Researcher: The target is a bacterial DUF5615 domain-containing protein: MPHTVYLDDCSDDNLLIARIKQAGHDVISPRGIGTAGIDDRDHLEYAARHRLVLLTHNPQDFIDLHELWKMHERQHSGILLVYRDNNPSKDMTAADIVEALEKLLASGLPIENTVNTLNHWR

The starting nanobody, numbered sequentially along its chain, is: QVKLEESGGGLVQAGRSLRLSCAASEHTFSTYTMGWFRQAPGKERESVAVIFASSGRISYADSVKGRFTISRDNAKKTLYLQMNSLKPEDTAVYYCAAASIDYNQGASWGQGTQVTVSS

Modeller: All structures and binding effects here are computed, and none of these nanobodies has been made or measured.

Researcher: What do the nanobody substitutions F52->M and A98->Q do?

Modeller: This candidate ranks far lower. F52, in CDR2, originally rests against the target's D64 and L68, while A98 in CDR3 just grazes target M71. The candidate cannot be placed reliably, so its new contacts are unknown.

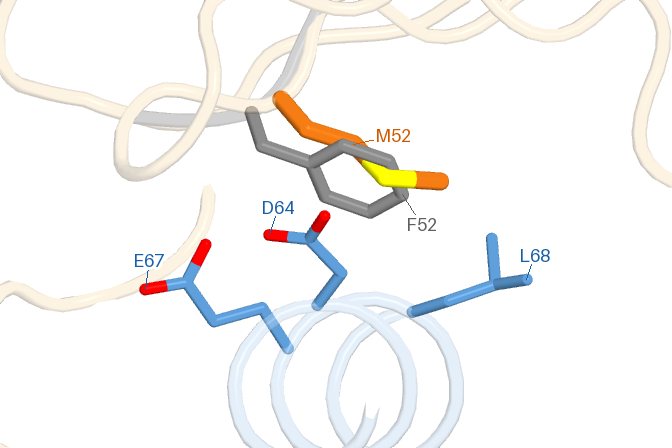
F52->M near target D64, E67 and L68, with the old side chain gray, the new one orange and target residues blue. Only one of the repeated predictions is pictured each time, with dashes for its possible hydrogen bonds; the text follows the consensus of the predictions, so the two can differ.

Researcher: And G35->I with V50->R?

Modeller: They are predicted to impair binding severely, leaving no dependable pose. G35 in CDR1 and V50 in CDR2 both skim target M71, and V50 also brushes L68. Added bulk or charge may fit poorly beside these hydrophobic residues.

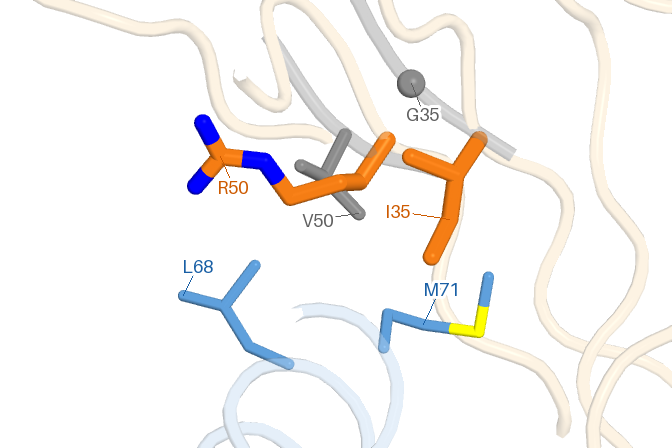
V50->R and G35->I beside target L68 and M71.

Researcher: How about F52->K and G106->H?

Modeller: The ranking falls sharply, and the binding geometry becomes uncertain. G106 in CDR3 has no stable contact to lose. Lysine at 52 might pair with target D64, but it removes the ring lying against L68.

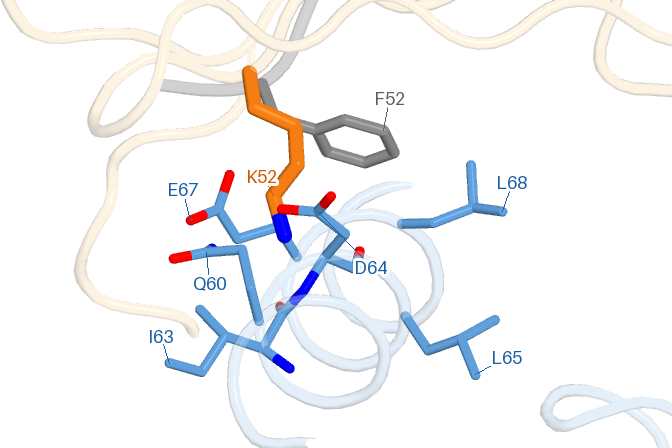
F52->K overlaid on the parent's pose, near target D64, E67 and L68.

Researcher: What happens with M34->A, A98->T and I101->P?

Modeller: That candidate ranks lower. In the parent sequence, M34 in CDR1 and A98 only brush target M71, while I101 in CDR3 leans on target E67. Proline could constrain that loop, but without a trustworthy pose the cause stays open.

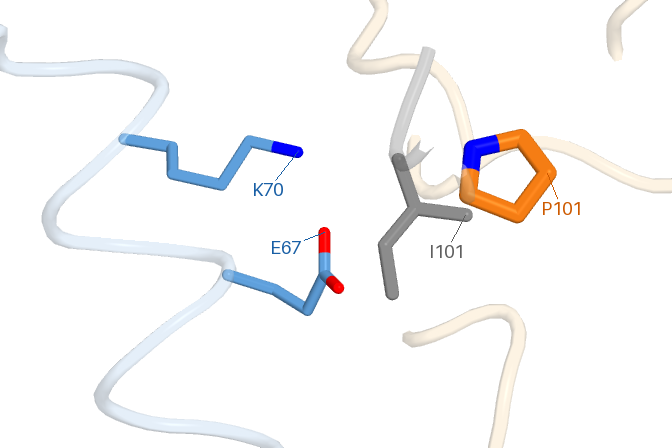
I101->P beside target E67 and K70.

Researcher: Suppose F52->M comes with A53->P and S100->R?

Modeller: Predicted binding is greatly impaired, and no reliable arrangement emerges. Besides losing the F52 ring, this alters two residues whose backbones hydrogen-bond to the target: A53 in CDR2 to E67, and S100 in CDR3 to K70.

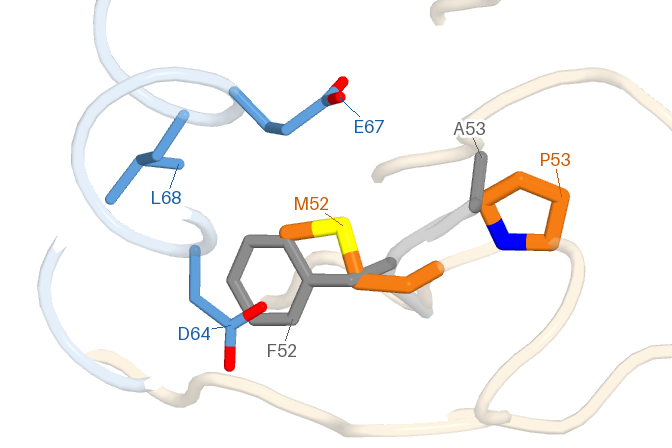
F52->M and A53->P near target D64, E67 and L68.

Researcher: What about S54->G and Y103->E?

Modeller: This ranks higher and becomes the parent sequence. In CDR2, position 54 gives up its hydrogen bond to target E67, and glycine only grazes Q60 and D64. In CDR3, E103 keeps tyrosine's backbone bond to target K70. Nanobody A97 now meets target M71, and A99 meets K70 and M71. That extra packing may explain the gain, though neither substitution can be credited alone.

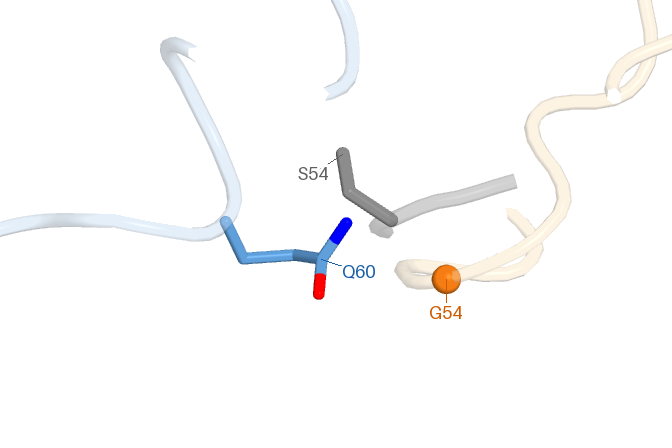
S54->G near target Q60, with the old binder overlaid on the new pose.

Researcher: From there, what do T33->K, G54->H and A98->Q give?

Modeller: A much lower ranking, with no credible placement. G54 and A98 touch the target only lightly, but T33 in CDR1 both hydrogen-bonds to and presses against target E67. Lysine complements that charge, yet may be too long for the spot.

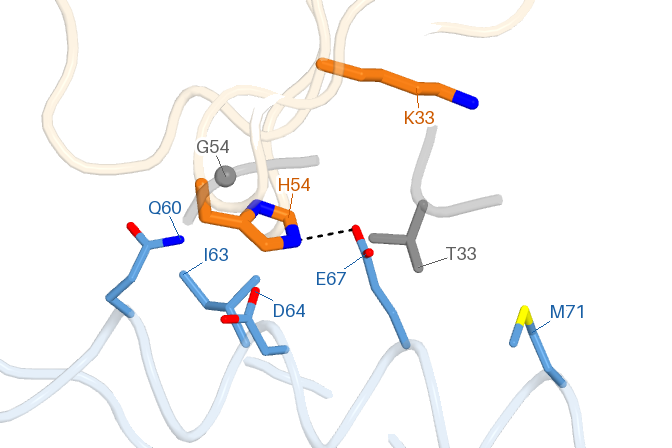
G54->H and T33->K near target Q60, D64, E67 and M71.

Researcher: And G54->N by itself?

Modeller: It is predicted to improve binding greatly, so N54 is carried forward. Where glycine made glancing contact, asparagine nestles against target Q60, I63 and D64. Its backbone hydrogen-bonds to Q60 and D64, and its side chain to D64 and E67. Neighbouring nanobody S55 adds a backbone bond to D64. The amide seems well suited to bridging two acids on this helix.

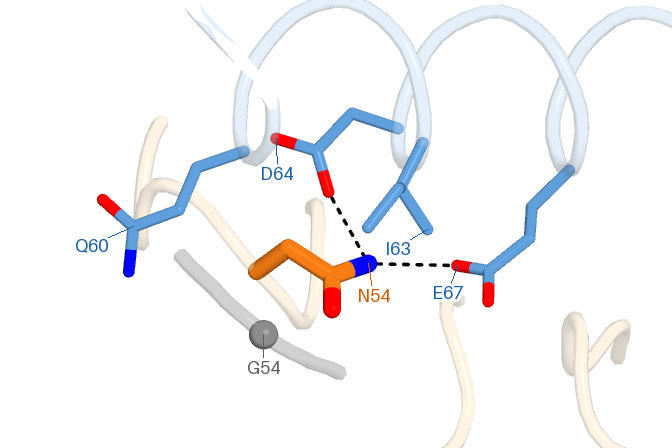
G54->N among target Q60, I63, D64 and E67.

Researcher: How do A99->V, I101->T and E103->P fare in CDR3?

Modeller: They rank far below the parent sequence. V99 keeps alanine's contacts with target E67, K70 and M71. However, I101 sat against target I63 and V115 with a backbone bond to E67, whereas threonine merely brushes E67. P103 loses the backbone bond to K70, and nanobody N54 loses its bonds to D64. New packing by nanobody T33, V50 and S55 apparently cannot compensate.

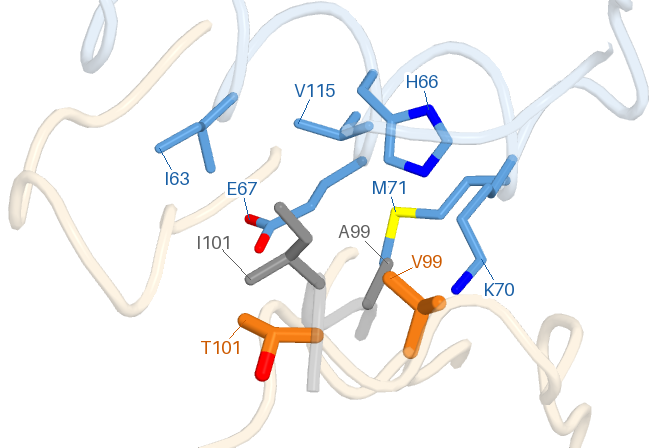
A99->V and I101->T near target I63, E67, K70, M71 and V115.

Researcher: What does N54->S do?

Modeller: It sharply impairs predicted binding. Serine keeps the backbone bonds to target Q60 and D64 and still touches Q60 and I63. It loses the packing against D64 and the side-chain bonds to D64 and E67, probably because it is too short to span both.

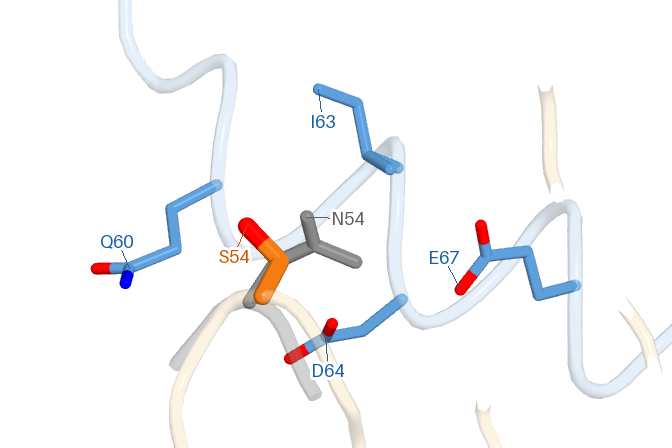
N54->S among target Q60, I63, D64 and E67.

Researcher: And F52->W, A99->D and N104->D?

Modeller: This candidate ranks much lower, and its pose is unresolved. Tryptophan enlarges the ring beside target D64 and L68, while N104 in CDR3 only skims target K70. Aspartate at 99 puts a charge where alanine fits against target E67, K70 and M71, and could repel E67.

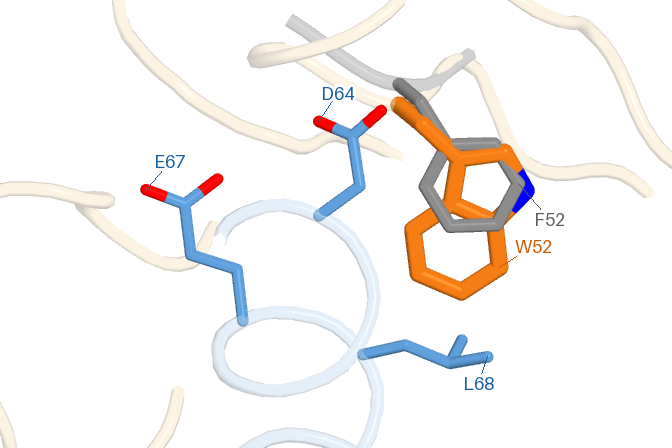
F52->W overlaid on the parent's pose, near target D64, E67 and L68.

Researcher: What comes of T28->N, S55->T and I101->V?

Modeller: Together they are predicted to improve binding, and all three join the parent sequence. Position 28 in CDR1 has no lasting contact before or after. T55 retains serine's bonds to target D64 and, with its extra methyl, now lies against Q60, D61 and D64. V101 preserves isoleucine's contacts with target I63, V115 and E67, and adds H66. A snugger fit at either site could be responsible.

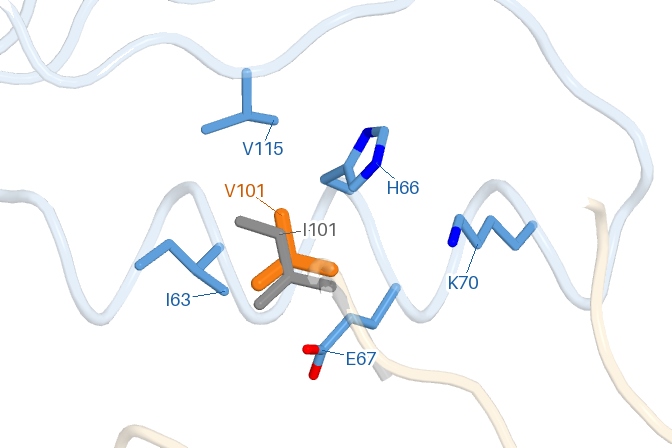
I101->V near target I63, H66, E67, K70 and V115.

Researcher: What about N54->G in this background?

Modeller: The ranking drops steeply. Of asparagine's network with target Q60, I63, D64 and E67, only a backbone bond to D64 survives. This suggests the earlier gain with glycine reflected its partner Y103->E, or an advantage over serine only.

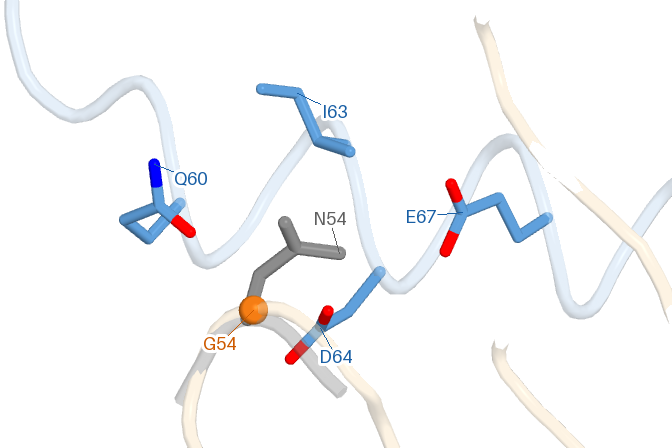
N54->G among target Q60, I63, D64 and E67.

Researcher: How about T33->Y, F52->N and A107->F?

Modeller: Binding is predicted to be heavily impaired, with no convincing pose. Large rings replace T33, bonded to target E67, and A107 in CDR3, tucked against target K70 and M71. Position 52 loses its ring beside L68. Crowding and lost packing are both plausible.

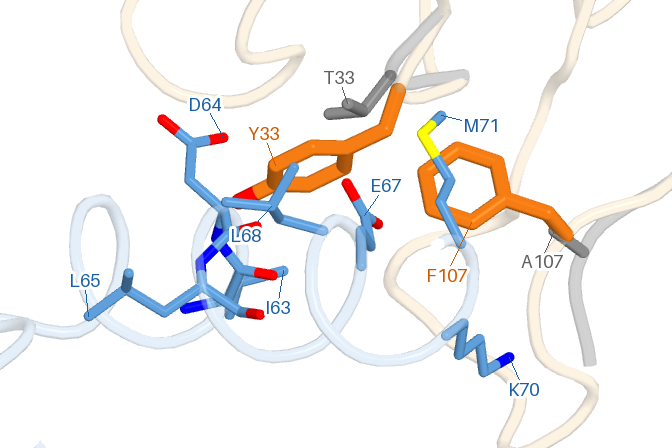
T33->Y and A107->F overlaid on the parent's pose, near target E67, L68, K70 and M71.

Researcher: And A107->N alone?

Modeller: It ranks far lower. Asparagine hydrogen-bonds to the backbone of target K70 and M71, but stops packing against K70. Elsewhere, nanobody T33 loses its bond to E67 and N54 its hold on Q60, while F52 and R57 gain contacts. The larger residue may shift the whole nanobody, so new hydrogen bonds need not mean a better design.

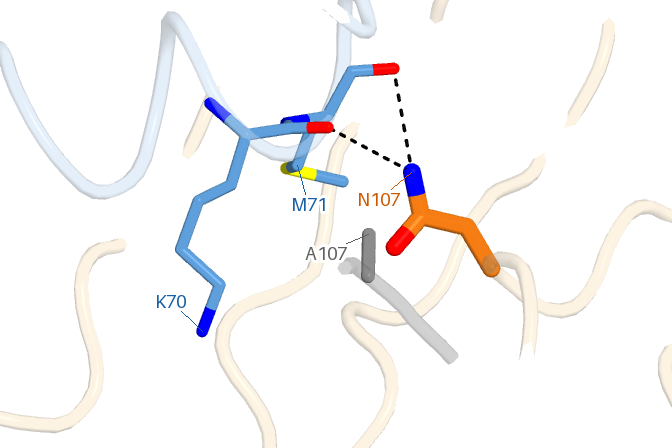
A107->N beside target K70 and M71.

Researcher: What do T31->I and T33->L do in CDR1?

Modeller: They rank far lower, and the complex cannot be modelled with confidence. T31 only grazes target E67, whereas T33 hydrogen-bonds to it, which leucine's side chain cannot do.

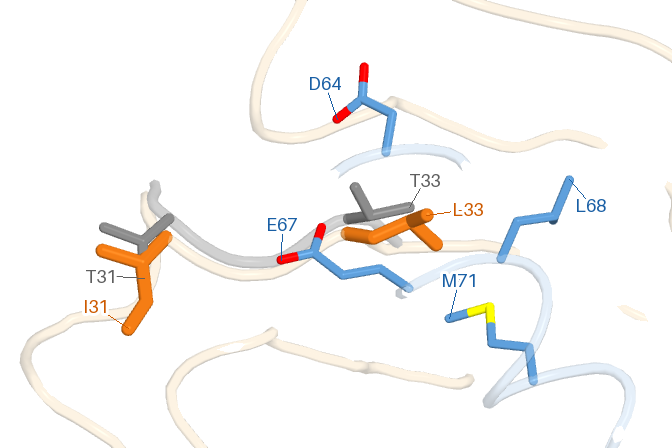
T33->L and T31->I near target D64, E67, L68 and M71.

Researcher: Which design is best overall?

Modeller: The one carrying T28->N, S54->N, S55->T, I101->V and Y103->E. It ranks far above the start and has a confidently predicted interface: QVKLEESGGGLVQAGRSLRLSCAASEHNFSTYTMGWFRQAPGKERESVAVIFANTGRISYADSVKGRFTISRDNAKKTLYLQMNSLKPEDTAVYYCAAASVDENQGASWGQGTQVTVSS

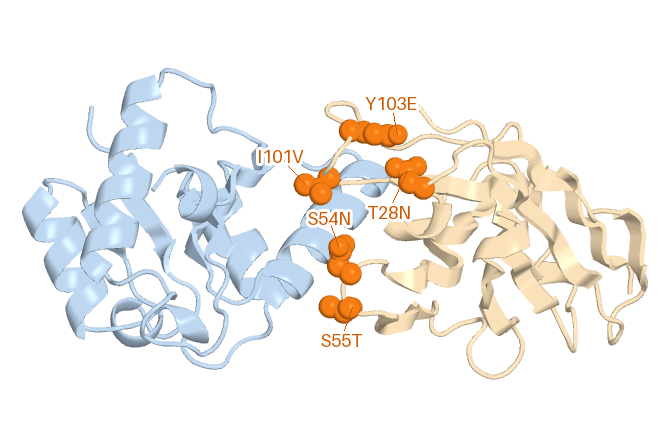
The final complex, with the target pale blue, the binder pale orange and the changed side chains as orange spheres.

Researcher: So what does this target want from a binder?

Modeller: The predictions favor a close fit along the target's helical stretch from Q60 to H72. Its acidic part suits compact polar nanobody residues: N54 bridging D64 and E67, T55 on D64 and T33 on E67, with R57 forming a salt bridge to D61.

Hydrophobic nanobody residues cover the rest: F52 at L68, V101 at I63, H66 and V115, and framework F37 and W109 with the small A97, A99 and A107 around M71. The backbones of nanobody S100, E103 and Q105 hold target K70.

The clearest things to avoid are serine or glycine in place of N54, and asparagine in place of A107. Replacing T33 or F52, or adding bulk or charge near target M71, also looks unfavorable, though that evidence comes mainly from combined substitutions.